Mutations in a nanobody against a phage tail assembly protein

The target is a phage tail assembly protein from Sulfuricurvum sp.; the sequence shown may be only one domain of it.

Target sequence: MPKNEITSTEENNVTEERLDSVIVKLHDGKEVKMRRPKGRDMIASGVTTNPAMQEAIMISNLCMMTPQEVEDLDGDDFMLLVKERERFLK

Starting nanobody sequence: QVQLQESGGGLVQAGGSLRLSCAASGSISDLNSIDWDRQAPGKQRELVATILRSGDTSYADSVKGRFTISRDNAKNTVYLQMNSLKPEDTAVYYCNAWLIVSDERTRNYWGQGTQVTVSS

Modelled complex:
Amino acid sequence: MPKNEITSTEENNVTEERLDSVIVKLHDGKEVKMRRPKGRDMIASGVTTNPAMQEAIMISNLCMMTPQEVEDLDGDDFMLLVKERERFLK
Amino acid sequence: QVQLQESGGGLVQAGGSLRLSCAASGSISDLNSIDWDRQAPGKQRELVATILRSGDTSYADSVKGRFTISRDNAKNTVYLQMNSLKPEDTAVYYCNAWLIVSDERTRNYWGQGTQVTVSS
């Protein structure tokens, strides 16, 4: 369904909008695309009260990583992704 | 400015394969990512696969191991190789190019979509 922004650039199916993702370079040089969190992402992380698990669920959803891939991240890369996610909230 | 056109969809039996193409009218080498999304009837659009300018890829859990995204910058084309297709893969598949234009703004380009139907 179209949004209420009727005058947005529908020419050639193009839109411009607020930054909805960032690219994060991990310490081994791999890049991941991290999506801006939405309310549903925050609700999904609420299945636990464990803060570390909440962050892992958020990163898994936002970066398209399996839980195993998140668990296998170097600790510095995990923290880098947490810090980048927090930038969207400021 | 980039215009995108998907092709390669069709009807296929479960277990079969299809290769989707997303042809661009302009250079794709400067785009920050190119994605394949899909939307099944009555469902929300979901991100299926991403390829970054670096060449790094990512996939939704539901397709990991079965789908492969790739690109050919010389042909300005991105591909989605879909193997081991299941009826739940039935959807319209969209190519979406994503460009960071500033610290706070992005630009997205979309194609018109191509229908994939997987029969049991």

The structures here are models, and whether a mutation helps, harms or leaves binding unchanged was also computed, not measured.

1. The starting design is the first reference. What happens when two CDR2 residues both become larger, through T50L and S58Y? The modelled interaction gets much weaker, and the reference stays. In the reference, Thr50 lies only at the edge of the target's Lys33 and Met64, and Ser58 just reaches Met64. The double mutant has no reliable predicted placement, so its new contacts can't be read. The added bulk may fit poorly here, but the pair doesn't show which mutation is responsible.

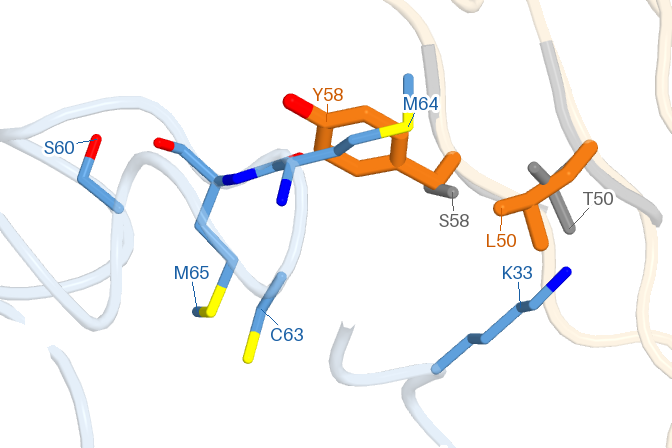
Close-up of S58Y and T50L, laid onto the earlier design's pose, with the old side chains gray, the new ones orange and the target's Lys33, Ser60, Cys63, Met64 and Met65 blue. Only one of the repeated predictions is pictured each time, with dashes for its possible hydrogen bonds; a bond that most other predictions lack is treated as absent in the text.

2. Suppose position 58 in CDR2 takes a longer polar side chain instead: S58Q, alone. How does it compare? It is superior by the score and becomes the new reference. Ser58 had only a slight contact with the target's Met64. Gln58 lies against Val32, Lys33 and Met64, and its side chain hydrogen-bonds to the backbone of Lys33 and Cys63. The likely reason is that glutamine is long enough to reach these partners and polar enough to bond with them.

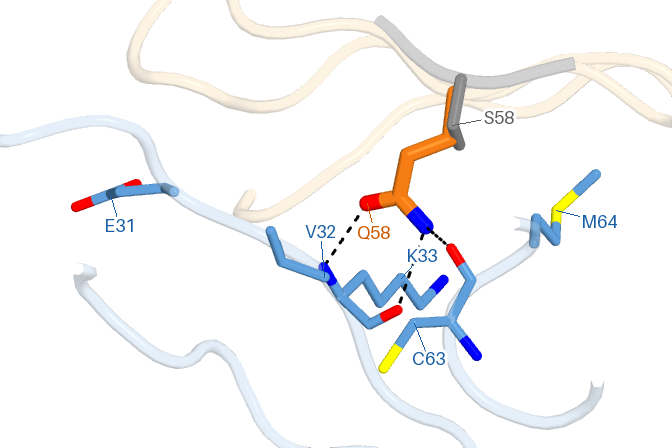
Close-up of S58Q with the target's Glu31, Val32, Lys33, Cys63 and Met64.

3. In CDR1, N32D swaps a neutral side chain for a negative one of similar size. Does the charge matter? Computed binding goes up, and Asp32 is carried forward. Yet its own contact hardly changes: both residues only graze the target's Ile23. Elsewhere, the binder's Asp35 loses a salt bridge with the target's Lys3 but keeps the one with Lys33, while Trp110 shifts from Asn13 to Lys3. The contacts don't account for the gain; the added negative charge may suit a target surface that presents lysines.

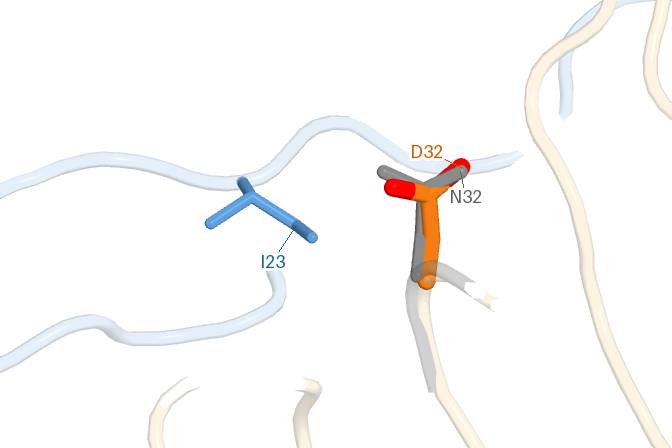
Close-up of N32D with the target's Ile23.

4. Two CDR3 mutations come together: I100L, which keeps a greasy side chain, and T106E, which brings in a negative charge. Where does the pair land? It comes out about level with the reference, which stays. Leu100 still packs against the target's Leu19, as Ile100 did. Glu106 keeps the backbone pairing with Glu17 and gains contacts with Asp20, including a hydrogen bond to its backbone. It also sits close to Glu17, and that repulsion between like charges may offset the gains.

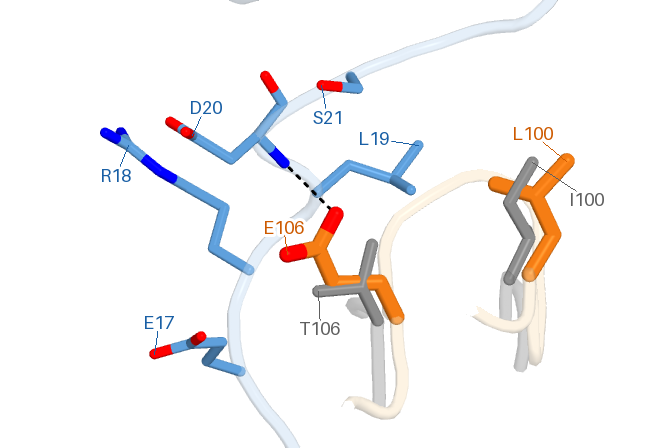
Close-up of T106E and I100L with the target's Glu17, Arg18, Leu19, Asp20 and Ser21.

5. What if CDR3 position 104 trades its negative charge for an aromatic ring, E104F? The variant underperforms in silico, so Glu104 remains. The main contact is the same before and after: a backbone-to-backbone hydrogen bond with the target's Leu19. The only listed loss is Trp110's packing on Lys3, some distance along the chain. The contacts give no clear reason for the drop.

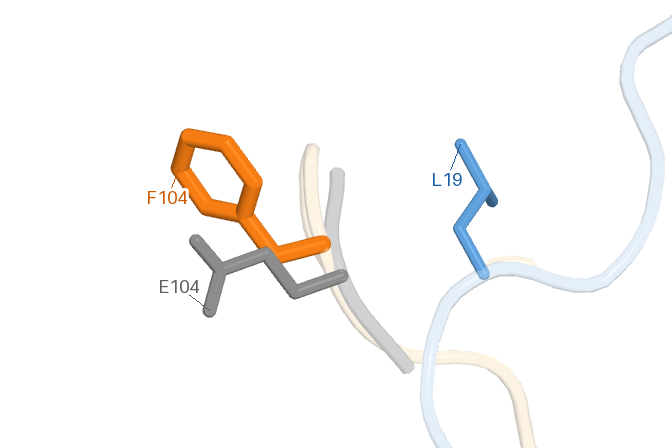
Close-up of E104F with the target's Leu19.

6. Next door, R105P replaces a long, positively charged CDR3 side chain with a compact, rigid one. Can the loop accept it? By the score it is far inferior, and Arg105 is kept. In the reference, the arginine side chain hydrogen-bonds to the backbone of the target's Glu16 and rests against Glu17. The proline variant has no dependable predicted pose. Proline has neither the charge nor the reach to replace arginine beside these acidic residues, which may explain the fall.

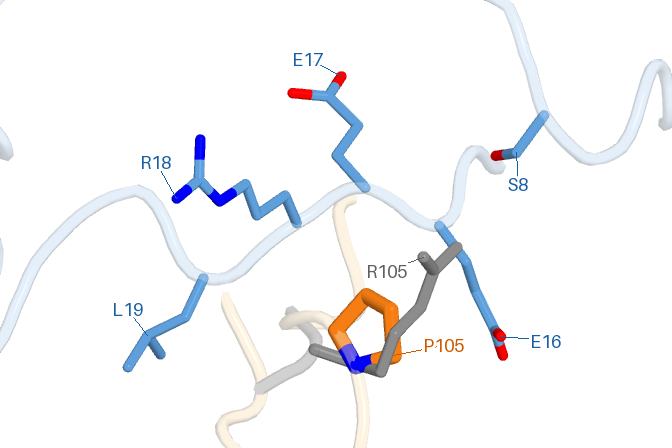
Close-up of R105P, laid onto the earlier design's pose, with the target's Ser8, Glu16, Glu17, Arg18 and Leu19.

7. T106S removes just one methyl group from CDR3 position 106. Is that enough to notice? Computed binding is essentially unchanged, and the reference stands. Ser106 keeps both the backbone pairing with the target's Glu17 and the packing on Leu19. Arg107 loses some packing on Glu16, and Trp110 moves from Lys3 to Asn13. The similar result fits the small change in size.

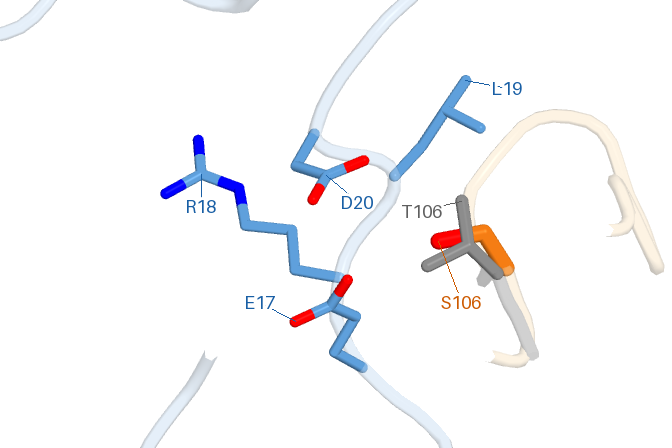
Close-up of T106S with the target's Glu17, Arg18, Leu19 and Asp20.

8. And if the same position turns fully greasy, with T106I? Again the prediction is roughly a tie, and Thr106 stays. Ile106 holds the backbone pairing with the target's Glu17 and packs on it as well as on Leu19. Meanwhile Ile100 loses its packing on Leu19, and Trp110 trades Lys3 for Asn13 and Val14. Since the backbone bond survives every change tried at 106, the side chain there may matter less.

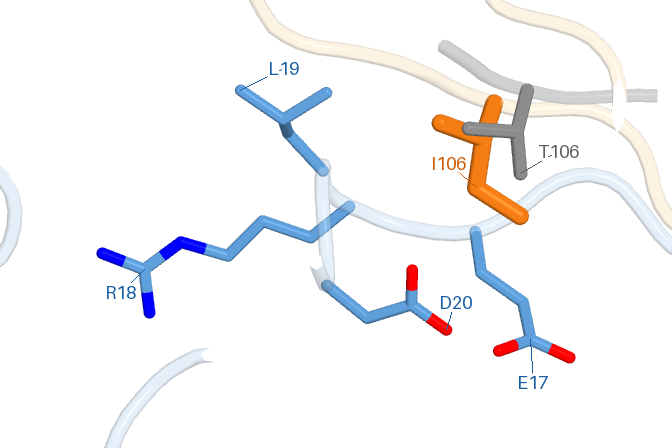
Close-up of T106I with the target's Glu17, Arg18, Leu19 and Asp20.

9. Back in CDR1, D32R reverses the charge at position 32 and adds length. What does that do? The modelled interaction becomes much weaker, and Asp32 is retained. This comes despite apparent gains: Arg32 packs on the target's Ile23 and forms a salt bridge with Glu31, where Asp32 made only slight contact. Trp98, however, loses its hydrogen bond to Asp20. A positive charge may be unwelcome near the target's lysines, and more contacts don't guarantee a better score.

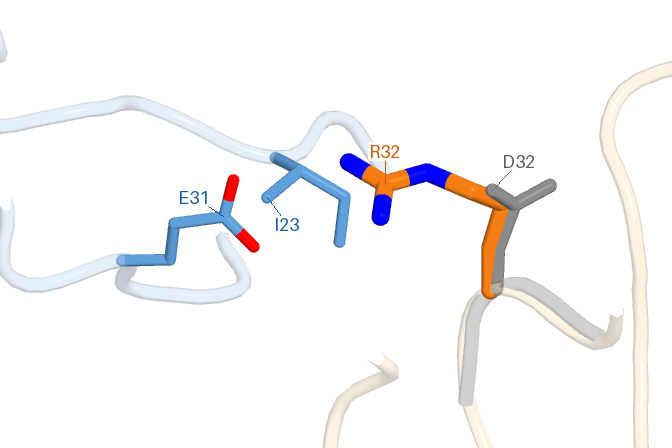
Close-up of D32R with the target's Ile23 and Glu31.

10. S33L in CDR1 and R107H in CDR3 are made together. How does the pair fare? Far worse than the reference, by the score, so neither is carried forward. Ser33 had a hydrogen bond to the target's Lys33, which leucine's side chain can't make. Arg107 had a salt bridge with Glu16 and packed on Val14. With no trustworthy pose for the variant, the replacement contacts are unknown, and the loss can't be divided between the two.

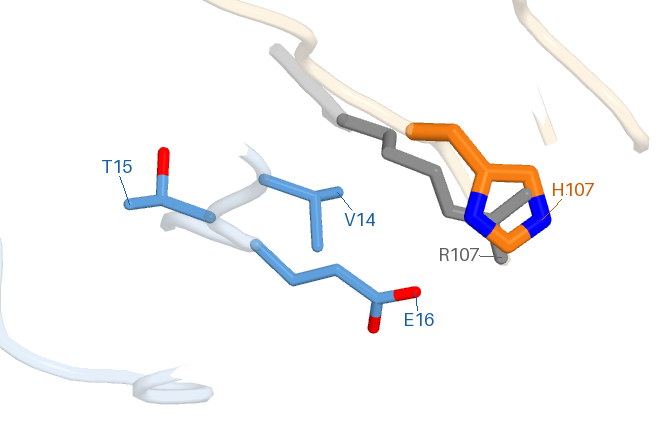
Close-up of R107H, laid onto the earlier design's pose, with the target's Val14, Thr15 and Glu16.

11. Now Q58S returns CDR2 position 58 to its original serine, in a design that also carries Asp32. Does glutamine still matter? Computed binding goes down, and Gln58 stays. Serine keeps only a faint contact with the target's Met64, giving up the packing on Val32 and Lys33 and the hydrogen bonds to the backbone of Lys33 and Cys63. Serine is probably too short to hold them.

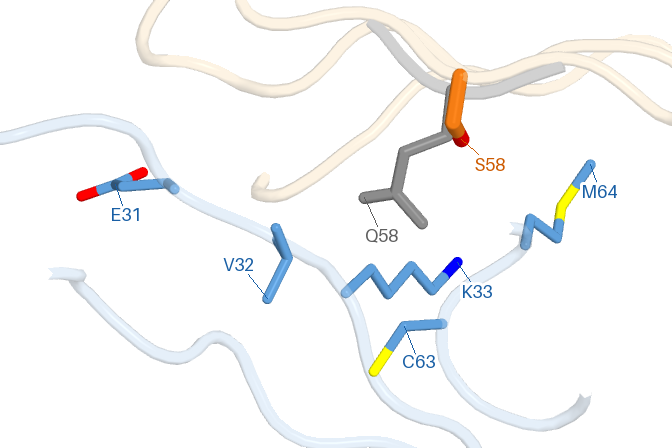
Close-up of Q58S with the target's Glu31, Val32, Lys33, Cys63 and Met64.

12. R107L, by itself, keeps a sizeable side chain in CDR3 but removes its charge. Is packing enough? The variant is inferior by the score, and Arg107 remains. Leu107 still packs on the target's Val14 and Glu16, but the salt bridge with Glu16 is gone. The lost charge pairing is the likeliest reason, even though Arg105 and Trp110 pick up some new packing.

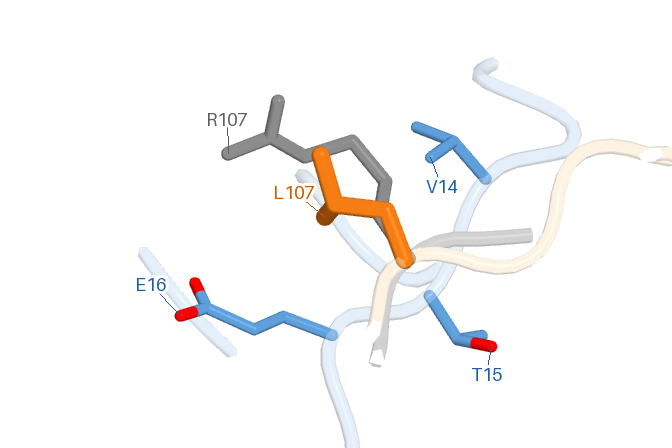
Close-up of R107L with the target's Val14, Thr15 and Glu16.

13. With Y109S, a large aromatic side chain in CDR3 shrinks to a small polar one. How much is lost? Very little, it seems: the prediction is about even, and the reference is unchanged. Tyr109 packed on the target's Val14, while Ser109 only brushes Asn13 and Val14. Asn108 gains a hydrogen bond to Asp20 and Trp110 packs on Asn13, which may make up for the missing ring.

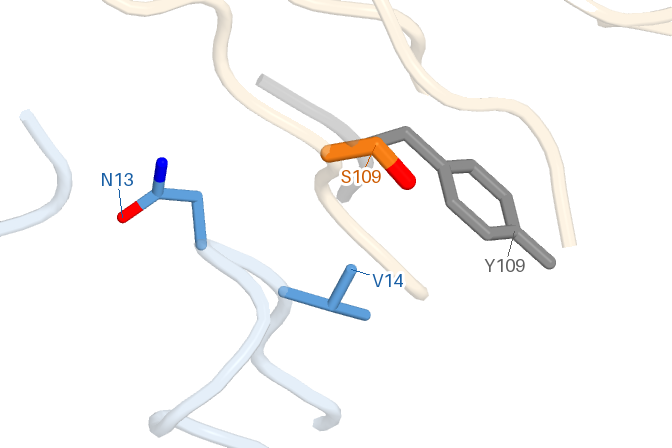
Close-up of Y109S with the target's Asn13 and Val14.

14. Q58T in CDR2 and W98F in CDR3 are combined. Can smaller side chains serve at both places? In silico the pair underperforms badly, and the reference holds. Thr58 loses glutamine's packing and hydrogen bonds, leaving slight contact with the target's Cys63 and Met64. Phe98 still packs on Ser21 and Lys33, but loses contact with Ile23 and the hydrogen bond to Asp20, which phenylalanine's purely hydrocarbon side chain can't form. The two effects aren't separated.

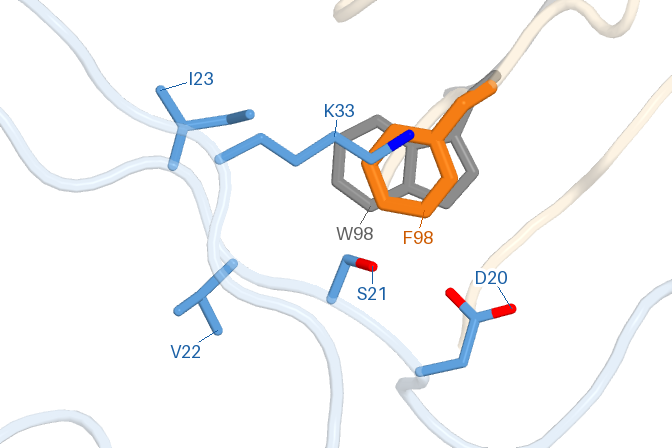
Close-up of W98F with the target's Asp20, Ser21, Val22, Ile23 and Lys33.

15. L31F in CDR1 and N108H in CDR3 arrive together, each introducing a ring. What is the result? The pair outperforms the reference in silico and replaces it. Position 31 has no steady contact with the target before or after. His108 keeps Asn108's backbone pairing with the target's Thr15 and adds a hydrogen bond to Asp20, on which Thr106 now packs too. That new polar contact may help, but Phe31's share is unknown.

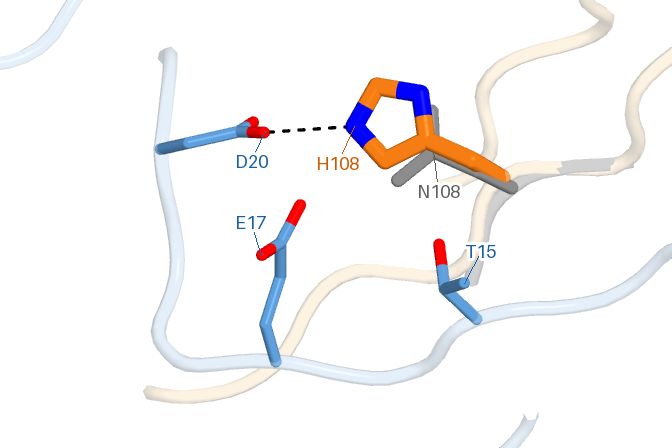
Close-up of N108H with the target's Thr15, Glu17 and Asp20.

16. Finally, D32E lengthens an acidic CDR1 side chain while D35G removes another altogether. Does the design tolerate both? Its predicted binding weakens, and the reference stays. Glu32, like Asp32, only skims the target's Ile23. Gly35 has no steady contact, whereas Asp35 formed a salt bridge with Lys33. Losing that charge pairing is a plausible cause, though D32E may contribute.

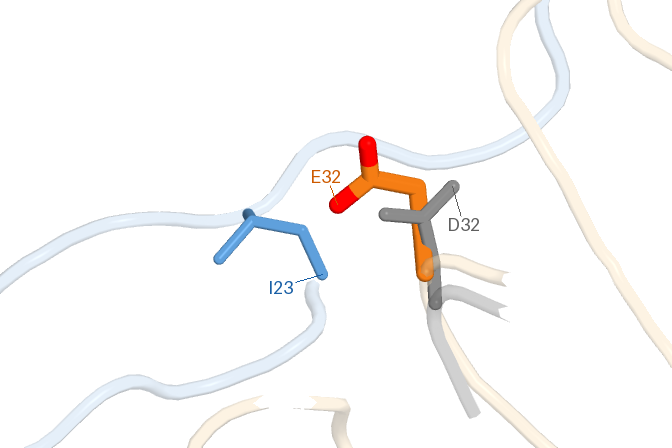
Close-up of D32E with the target's Ile23.

The best design overall is the one from trial 15. It carries S58Q, N32D, L31F and N108H, and is predicted to bind far better than the starting nanobody.

Final nanobody sequence: QVQLQESGGGLVQAGGSLRLSCAASGSISDFDSIDWDRQAPGKQRELVATILRSGDTQYADSVKGRFTISRDNAKNTVYLQMNSLKPEDTAVYYCNAWLIVSDERTRHYWGQGTQVTVSS

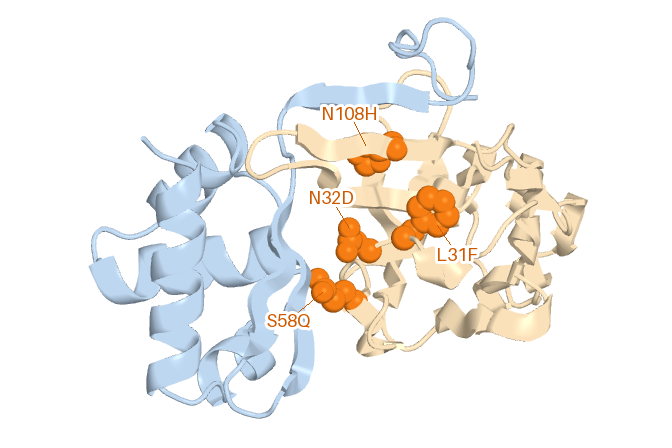
The whole final complex, with the target pale blue, the binder pale orange and the side chains that differ from the start shown as orange spheres.

What does this target want from a binder? The predictions favor polar and charged side chains matched to its exposed strands, with some packing between them. The clearest case is position 58, where glutamine beats serine in both directions; the pairs with tyrosine or threonine there also score poorly. At 107, a positive charge facing the target's Glu16 is favored over leucine. At 105, arginine is favored and proline is best avoided. At 32, aspartate is preferred to asparagine, and arginine is strongly disfavored.

Other lessons are less certain because mutations came in pairs. Ser33 and Asp35 both engage the target's Lys33, and Trp98 combines packing with a hydrogen bond to Asp20, so keeping all three seems prudent. Histidine at 108 looks promising, but was never tested without Phe31. Glutamate at 104 is favored over phenylalanine, for reasons the contacts don't reveal. Positions 106 and 109 appear tolerant, so they offer room for change but little predicted gain so far. Above all, a new contact is worth having only if it doesn't bring an ill-suited charge or cost an established partner.